# Tuning an antibody Fv against a Thermus DUF4388 protein

The starting design is an antibody Fv that sits across the strands and neighboring loops of a DUF4388 domain-containing protein from Thermus. Every structure and outcome here is computed, and none is measured.

Target, possibly one domain of the protein: MALFGSLDALPLEELLQLLAHKEGALEIWNLKDIPATTIYLKPGYIRSVDQGGRPLEALSAKATLQALLRARRGSFEFLPGAKPKHKVRLN

Starting Fv: VH: QVQLQQSGTELMRPGASVKISCKAFGYDFTDYTINWMKQRPGQGLDWIGYIKPSNGKTTNNRKFKGKATLTVDRSSSTAYMELSSLTSEDSAVYYCARSVEQTHRLDYWGQGTLVTVSA VL: DIVLTQSPTYLAVSLGQRATISCRASESVIKNGVNLLHWYQQKPGQPPKLLIYRATELESGIPARFSGSGSRTDFTLTINPVETDDVATYYCQQGYKKPLTFGSGTKLEIK

The two are predicted to dock like this:
């Protein structure tokens, strides 16, 4: 299922609920003061949070997610089945 | 593990038709569009069109209207391009590539299929 | 149709130096606040490989020495530092309007 839209229409909290059972990449950009971010999803959890093609460390990933949850502007696209090329996992 | 595997080299006569296949692996075939490109030796890339595997709908470059016909077989996760009424101008490498629908970036490409048309 | 003009056509750069490749679009490629311009690398006998998407985003698995910049009509691919593995032809492509179109290419050589 491909999704494309804006965070002011569909906030990240609702996006994550919609995608809770999916695998893929949620790409988010056009943010204020937050670099473009890719959230790699597995059913039931976030596998990694990437910026600049690289995974963030756990503390930075959590801080970034918290900031994204507060974001009211930004664009997103979900790429079904997309996987990172690294093996880093959060948790 | 995402892969697009194209059919092999085609040696064709003028006036014939050829059908090139592009088999998708490692993802749900109906989630992405399949695009086709032409590249003549030493030349750049021409976009031929794309097809949505979910419903079979196509969008074609008018430059290739009447030349290229795009189809899919969802049961085999395979896209096809048929080139009709071949001439020497059709001699090229043809690529399939998948794209995300909204931004049209081409993240995975097939290895290419060489078509040579000679008398 | 949107014409993408790349410059230079041929670029020779010393190993370890910076390579800069330009792509100019005949009209703006912004949709919903995003530049729909993408960069590819193609080596002889191989299909193109996606390097940069949406003008500035590095594709997963691509070295950080590749970067993209620009907006609307003027875009730049930068390779810094250039390595021997970077010998290839580089193409820009717009995803804003059909027909999708590619730049004519820039061939990078080490010298």
């Amino acid at each position: 299922m491909a999704l494309f839209g804006s965070l002011d229409a569909l906030p990240l909290e609702e996006l994550l609920q919609l995608l809770a059972h999916k695998e893929g990449a949620l790409e988010i950009w056009n943010l204020k003061d937050i670099p473009a971010t890719t959230i790699y999803l597995k059913p039931g959890y976030i596998r990694s949070v990437d910026q600049g093609g690289r995974p963030l460390e756990a503390l930075s990933a959590k801080a970034t997610l918290q900031a994204l949850l507060r974001a009211r502007r930004g664009s997103f696209e979900f790429l079904p089945g997309a996987k990172p090329k690294h093996k880093v996992r959060l948790n | 593990q995402v892969q697009l595997q194209q059919s092999g080299t085609e040696l064709m006569r003028p006036g014939a038709s050829v059908k090139i296949s592009c088999k998708a692996f490692g993802y749900d075939f109906t989630d992405y569009t399949i695009n086709w490109m032409k590249q003549r030796p030493g030349q750049g890339l021409d976009w031929i069109g794309y097809i949505k595997p979910s419903n079979g709908k196509t969008t074609n470059n008018r430059k290739f209207k009447g030349k290229a016909t795009l189809t899919v077989d969802r049961s085999s996760s395979t896209a096809y391009m048929e080139l009709s009424s071949l001439t020497s101008e059709d001699s090229a490498v043809y690529y399939c590539a998948r794209s995300v629908e909204q931004t049209h970036r081409l993240d995975y490409w097939g290895q290419g299929t060489l078509v040579t048309v000679s008398a | 149709d949107i014409v993408l003009t790349q410059s230079p056509t041929y670029l020779a750069v010393s190993l370890g130096q910076r390579a800069t490749i330009s792509c100019r679009a005949s009209e703006s490629v912004i949709k919903n606040g995003v530049n729909l311009l993408h960069w590819y690398q193609q080596k002889p006998g191989q299909p193109p490989k996606l390097l940069i998407y949406r003008a500035t985003e590095l594709e997963s698995g691509i070295p950080a020495r590749f970067s993209g910049s620009g907006s609307r009509t003027d875009f730049t691919l930068t390779i810094n530092p250039v390595e021997t593995d970077d010998v290839a032809t580089y193409y820009c492509q717009q995803g804003y309007k059909k027909p999708l179109t590619f730049g004519s290419g820039t061939k990078l050589e080490i010298k």

Numbering is sequential along each chain. Binder residues are marked heavy or light, and unmarked residues belong to the target.

Heavy CDR-H1 lies by Met1 and Pro80, while CDR-H3 covers Phe4, Glu77 and Leu79 and reaches Glu27. Light CDR-L1 meets Trp29 and Asn30, and the CDR-L2 region runs from Glu27 to Lys85. Each candidate is built on the current lead and compared with it.

## Light V34I/S60F

Light Val34 rests against Trp29, and light Ser60 lies along Lys85, hydrogen bonding to its backbone. The predicted call on V34I/S60F is reduced binding.

The model cannot place this candidate reliably. Extra bulk beside Trp29 or loss of the serine hydroxyl could be responsible. The starting design remains the current lead.

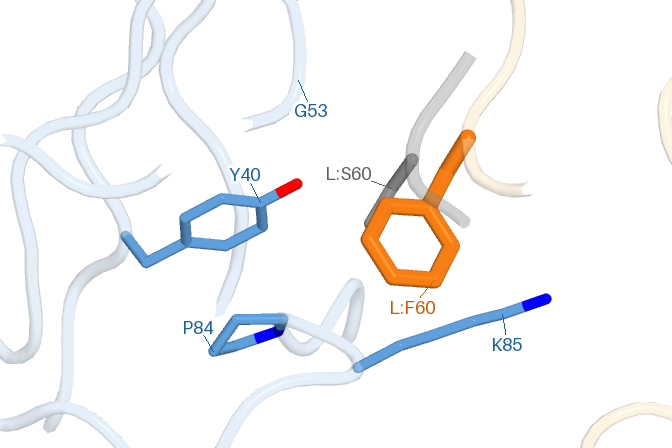
Light S60F near target Tyr40, Gly53, Pro84 and Lys85, with the old side chain gray, the new one orange and target residues blue. Dashes in these pictures mark polar contacts in a single prediction; the text follows the consensus of the predictions, so the two can differ.

## Heavy V100T

Heavy Val100 contacts Glu77 and Leu79. Modeling suggests that with V100T the binder gains affinity.

Threonine keeps both contacts. Heavy Thr103 gains a hydrogen bond to Glu77 and light Arg54 a salt bridge to it, while heavy Asp31 loses its bond to Met1. A polar group of valine's shape probably suits the carboxylate's surroundings better. This becomes the current lead.

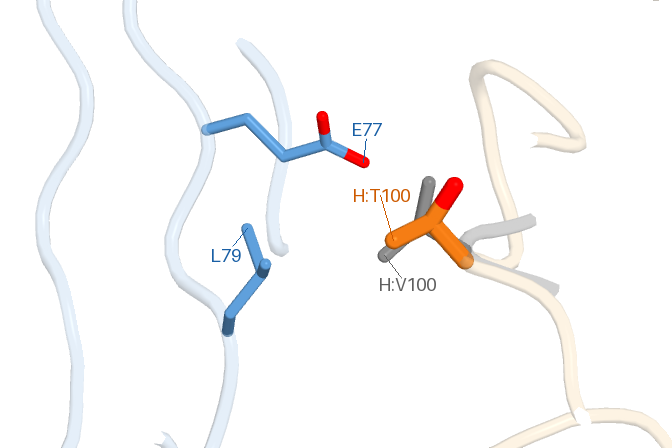
Heavy V100T beside target Glu77 and Leu79.

## Light N32I/R54N

Light Asn32 now lies against Phe4, while light Arg54 pairs with Glu27 and Glu77 and leans on Trp29. Predicted engagement by the N32I/R54N candidate wanes sharply.

No dependable pose emerges. I suspect R54N, since short, neutral asparagine cannot replace two salt bridges, but the pair doesn't isolate it. Neither substitution is kept.

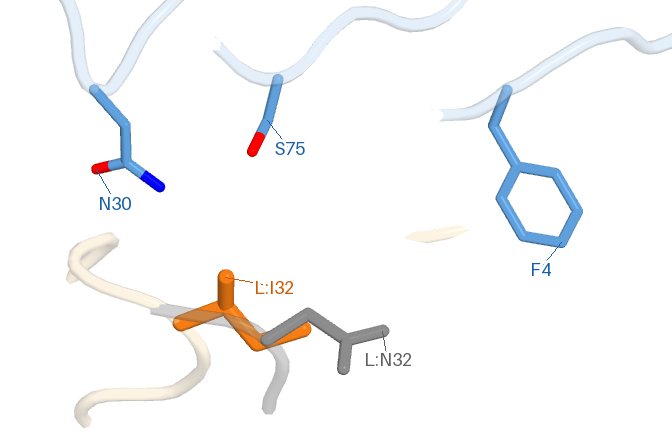
Light N32I with target Phe4, Asn30 and Ser75.

## Light G33D

Light Gly33 hydrogen bonds to Asn30 through its backbone. With G33D present, predicted binding appears unaffected.

Aspartate keeps that bond, and heavy Asp31 regains its bond to Met1. A backbone contact needs no particular side chain, which may explain the tolerance. The current lead keeps glycine.

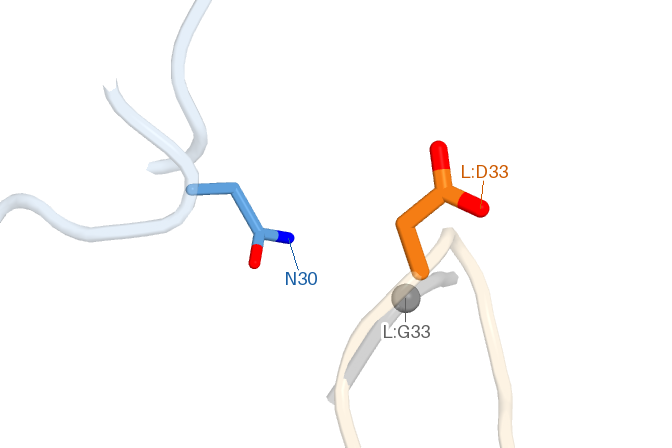
Light G33D next to target Asn30.

## Light E59Y

Light Glu59 only grazes Lys85. My read on the prediction for E59Y is a probable gain in affinity.

Tyrosine makes no consistent target contact. The bond from heavy Asp31 to Met1 returns, but it also did with G33D, to no benefit, so the contacts don't explain this result. E59Y is carried forward.

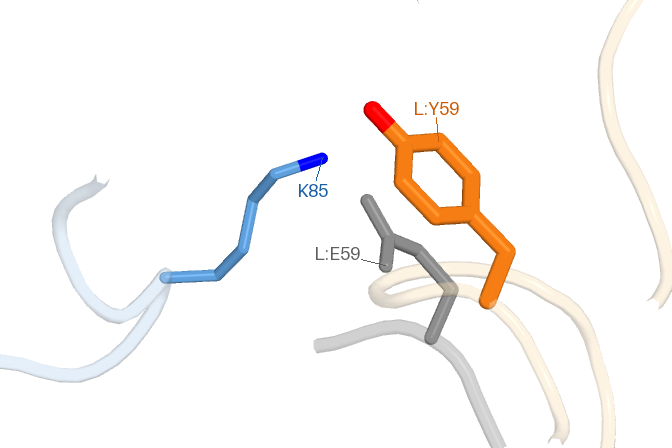
Light E59Y and target Lys85.

## Light V34L

Light Val34 touches both Phe4 and Trp29. Per the model, V34L probably lowers affinity.

Leucine keeps only Trp29, and the pose shifts. Light Ser60 gains a bond to the Lys85 backbone, but heavy Thr100 and Thr103 lose their hold on Glu77, and heavy Thr103 also leaves Phe4. The space between the rings seems sized for valine, which would fit the V34I pair too. Valine stays.

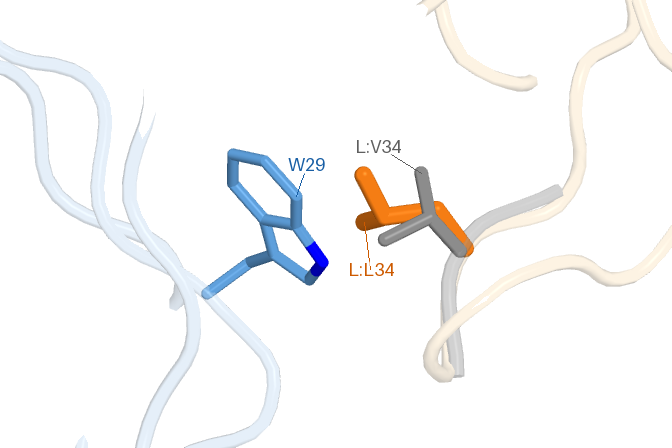
Light V34L beside target Trp29.

## Heavy D31R

Heavy Asp31 bonds to the Met1 backbone and sits against Pro80. For D31R, the predicted call is greatly reduced binding.

The model finds no convincing placement. A long cation may fit poorly where a short acid sat, near the target's amino terminus, though that is a guess. The current lead stands.

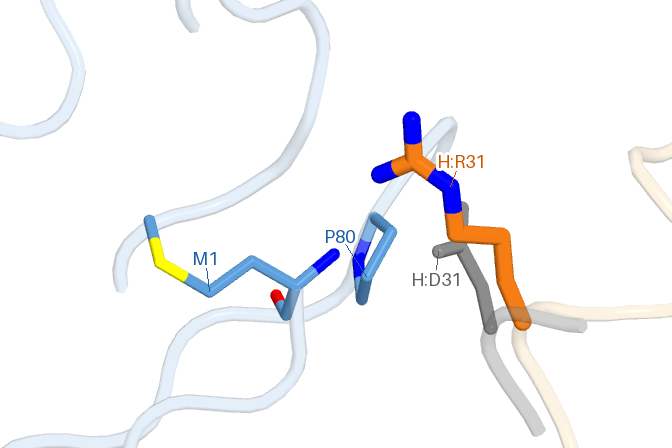
Heavy D31R with target Met1 and Pro80.

## Heavy Y32L and light S60H

Heavy Tyr32 lies against Pro80 and hydrogen bonds to its backbone, while light Ser60 contacts and bonds to Lys85. Modeling suggests that this pair costs the binder a great deal of affinity.

Leucine touches Pro80 without the bond, and histidine merely brushes Tyr40, Lys83 and Lys85. Heavy Val2, Tyr27 and Asp31 pick up Gly81, Pro80 and Lys22 respectively, but light Gly33 loses Asn30 and light Val34 loses Phe4. Removing hydrogen bonds at both ends may unsettle the interface. Both substitutions are dropped.

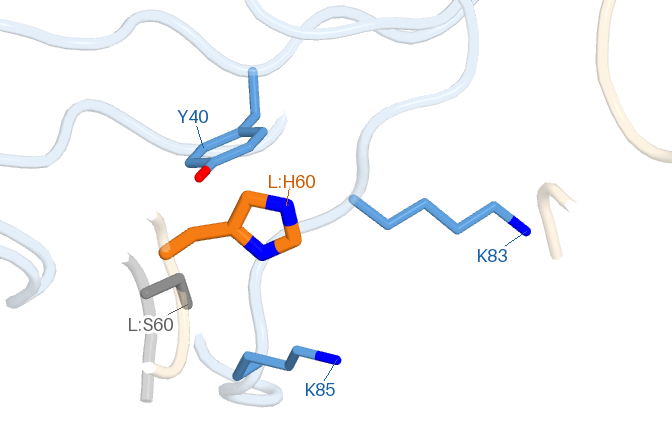
Light S60H among target Tyr40, Lys83 and Lys85.

## Heavy Q102G and light E57F

Heavy Gln102 rests on Phe4, and light Glu57 skims Trp29 and Ala36. This candidate's predicted engagement of the target intensifies.

Glycine hardly reaches Phe4 or Glu77, but phenylalanine settles against Trp29. Heavy Thr100 gains a hydrogen bond to Glu77, and light Ser60 one to Lys85. An aromatic ring plausibly suits tryptophan better than a carboxylate does, although the credit can't be divided. Both join the current lead.

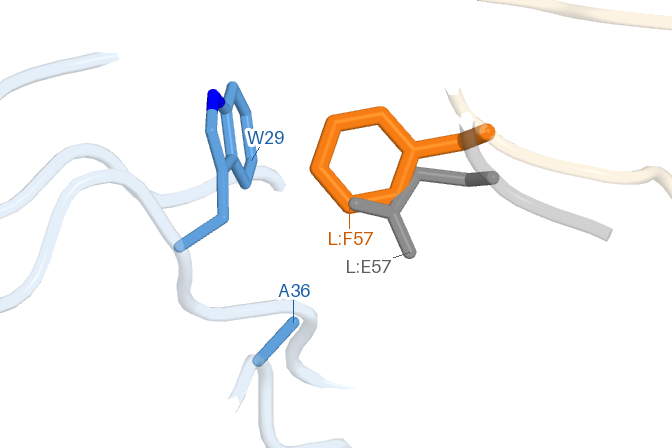
Light E57F with target Trp29 and Ala36.

## Light R54Y

Light Arg54 bridges Glu27 and Glu77 while lying against Trp29. In the presence of R54Y, modeled binding appears greatly diminished.

Tyrosine retains the Trp29 contact and hydrogen bonds to Glu77, but both salt bridges are gone. Packing and a neutral hydrogen bond are apparently poor substitutes for positive charge between two acids. Arginine stays.

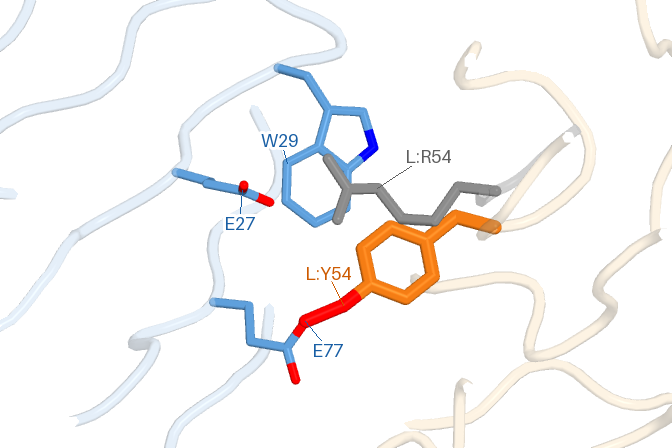
Light R54Y among target Glu27, Trp29 and Glu77.

## Light N32I/Y96S

Light Asn32 now makes only glancing contact with Ser75, and light Tyr96 has no regular target partner. I read the prediction for N32I/Y96S as a probable gain in affinity.

Isoleucine covers Phe4 and Gly5, while serine stays clear of the target. Added hydrophobic contact is the likelier cause, though Y96S could act indirectly. This also strengthens the suspicion that R54N drove the earlier loss. Both substitutions are kept.

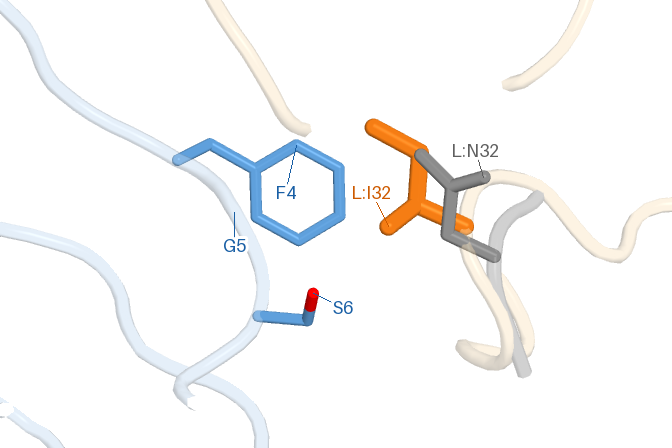
Light N32I beside target Phe4, Gly5 and Ser6.

## Light K31R/F57M

Light Lys31 brushes Phe4, and light Phe57 sits against Trp29 and Ala36. According to the model, K31R/F57M probably lowers affinity.

Arginine touches Phe4 just as faintly, and methionine holds no lasting contact. The loss plausibly comes from trading a flat ring for a flexible chain, though K31R may contribute. The current lead is unchanged.

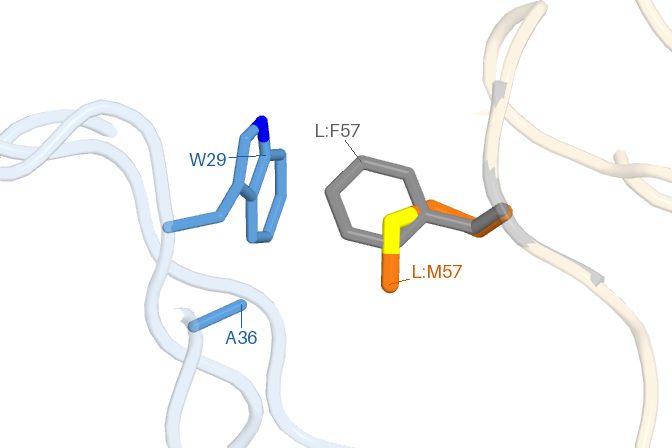
Light F57M near target Trp29 and Ala36.

## Heavy G102L and light S60W

Heavy Gly102 scarcely meets Phe4, and light Ser60 hydrogen bonds to Lys85. The predicted call for this pair is enhanced binding.

Leucine spreads over Ala2, Leu3 and Phe4, and tryptophan lies along Lys85. Heavy Glu101 gains Ala2 and light Lys31 gains Phe4, while heavy Thr100 loses its bond and packing with Glu77. More buried nonpolar surface probably outweighs the lost bonds. Phenylalanine and histidine at light 60 came in losing pairs, so I wouldn't credit rings there in general. This becomes the current lead.

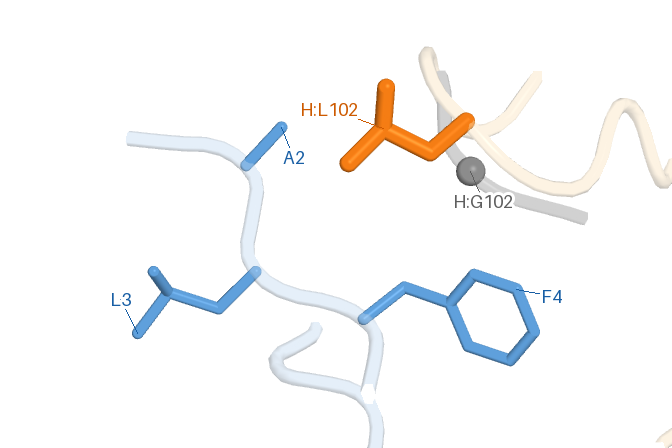
Heavy G102L with target Ala2, Leu3 and Phe4.

## Heavy T100D/T103F

Heavy Thr100 grazes Glu77 and Leu79, while heavy Thr103 contacts Phe4 and hydrogen bonds to Glu77. Modeling suggests a large loss of affinity with T100D/T103F.

The candidate has no trustworthy pose. Aspartate would put negative charge beside Glu77, and phenylalanine replaces a hydrogen-bond donor with bulk, so either could be responsible. Both threonines stay.

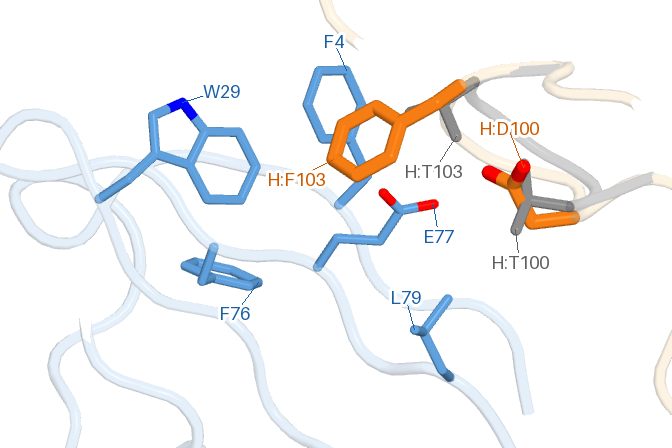
Heavy T100D/T103F with target Phe4, Trp29, Phe76, Glu77 and Leu79.

## Heavy E101G and light G33F

Heavy Glu101 rests against Ala2, and light Gly33 now only skims Asn30. Predicted engagement by this candidate falls steeply.

The new residues make only faint contact with those same partners. Light Lys31 loses Phe4, while heavy Thr100 regains its bond to Glu77. These modest changes don't explain so large a drop, though both substitutions could alter loop shape. Neither is kept.

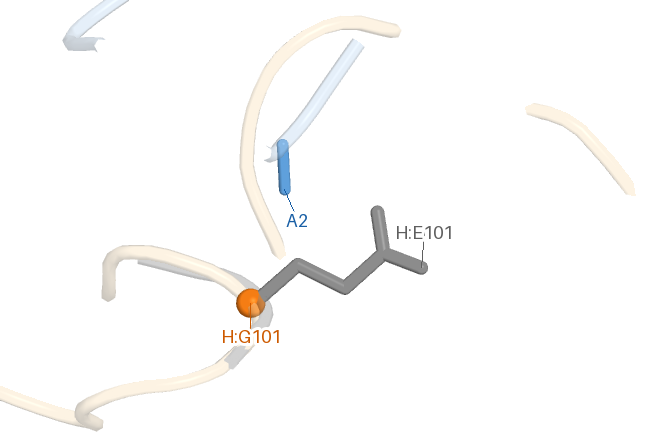
Heavy E101G beside target Ala2.

## Heavy D31S/R105Y

Heavy Asp31 touches Pro80, while heavy Arg105 pairs with Glu27 and Glu77 and contacts Leu79. With D31S/R105Y, modeled binding appears much diminished.

Serine keeps Pro80, but tyrosine only brushes Glu77 and Leu79. Light Tyr53 gains packing and a hydrogen bond with Glu27. The lost salt bridges are the likely cause, echoing light R54Y, but heavy 31 was also sensitive on its own. The current lead stands.

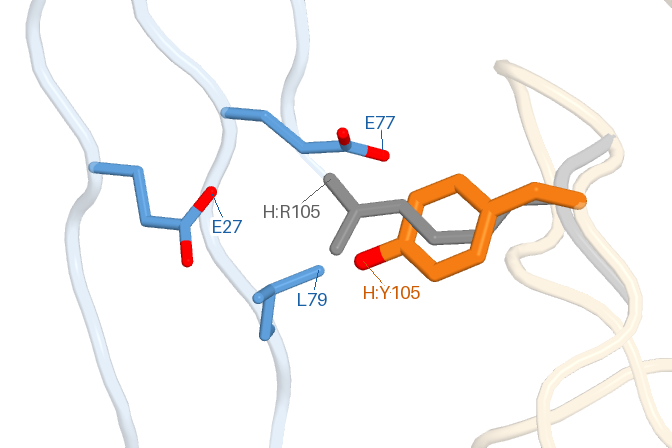
Heavy R105Y with target Glu27, Glu77 and Leu79.

## Heavy Y32F and light L36F

Heavy Tyr32 contacts Pro80 and bonds to its backbone, and light Leu36 lies against Phe4. My read on this prediction is a probable large loss in affinity.

Both phenylalanines keep their packing partners, but the Pro80 bond disappears. Light Gly33 and Tyr53 gain bonds to Asn30 and Glu27, while light Lys31 loses Phe4 and light Ile32 loses Gly5. The missing hydroxyl, crowding around Phe4, or both could explain it. Neither substitution is kept.

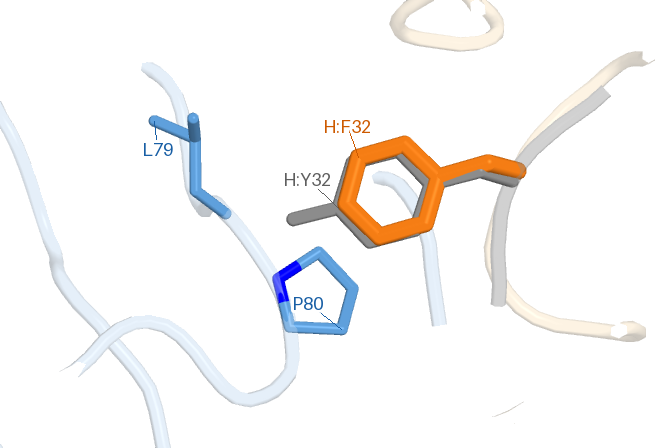
Heavy Y32F beside target Leu79 and Pro80.

## Light R54D

Light Arg54 still spans Glu27 and Glu77 alongside Trp29. Per the model, R54D probably lowers affinity drastically.

No reliable complex is predicted. Aspartate would remove both salt bridges and face two like charges, consistent with the asparagine and tyrosine results. Arginine stays.

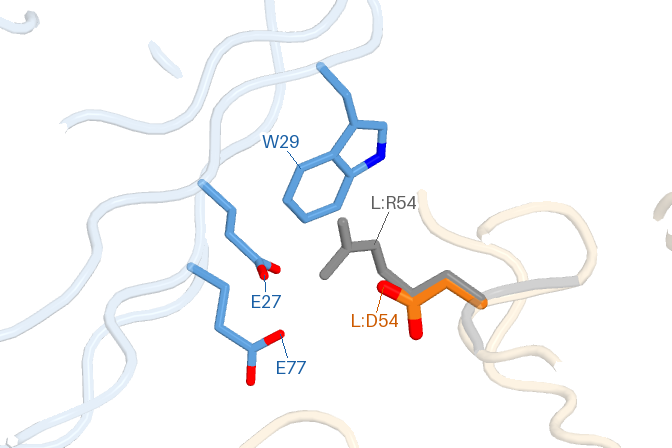
Light R54D with target Glu27, Trp29 and Glu77.

## The final design

The best design overall is the one reached with heavy G102L and light S60W. Relative to the start, it carries heavy V100T/Q102L and light N32I/E57F/E59Y/S60W/Y96S. Its predicted binding is far better, and its interface is modeled with confidence.

Final Fv: VH: QVQLQQSGTELMRPGASVKISCKAFGYDFTDYTINWMKQRPGQGLDWIGYIKPSNGKTTNNRKFKGKATLTVDRSSSTAYMELSSLTSEDSAVYYCARSTELTHRLDYWGQGTLVTVSA VL: DIVLTQSPTYLAVSLGQRATISCRASESVIKIGVNLLHWYQQKPGQPPKLLIYRATFLYWGIPARFSGSGSRTDFTLTINPVETDDVATYYCQQGSKKPLTFGSGTKLEIK

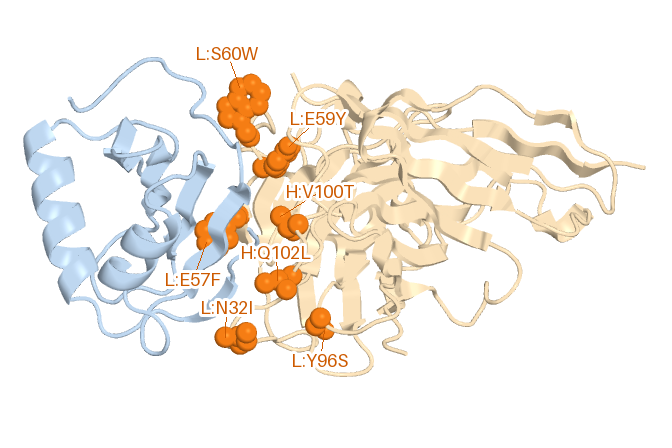
The final complex, with the target pale blue, the binder pale orange and side chains that differ from the start as orange spheres.

## What this target wants

The predictions favor positive charge facing Glu27 and Glu77, supplied by light Arg54 and heavy Arg105. The evidence is clearest at light 54, where single substitutions to tyrosine and aspartate both bring large predicted losses. Small hydroxyl-bearing side chains suit the surroundings, with threonine at heavy 100 and 103.

Around that charged center, the predictions favor well-fitted hydrophobic contact. Heavy Leu102 and light Ile32 and Leu36 cover the Phe4 strand, light Phe57 meets Trp29, and compact light Val34 touches both rings. At the edges, heavy Tyr32 offers Pro80 a ring and a hydroxyl, and light Trp60 lies along Lys85. Most of these preferences rest on paired substitutions, so individual credit is uncertain.

The predictions argue against neutralizing either arginine, placing acids near the two glutamates, enlarging light Val34, putting arginine at heavy 31, or removing the hydroxyl of heavy Tyr32.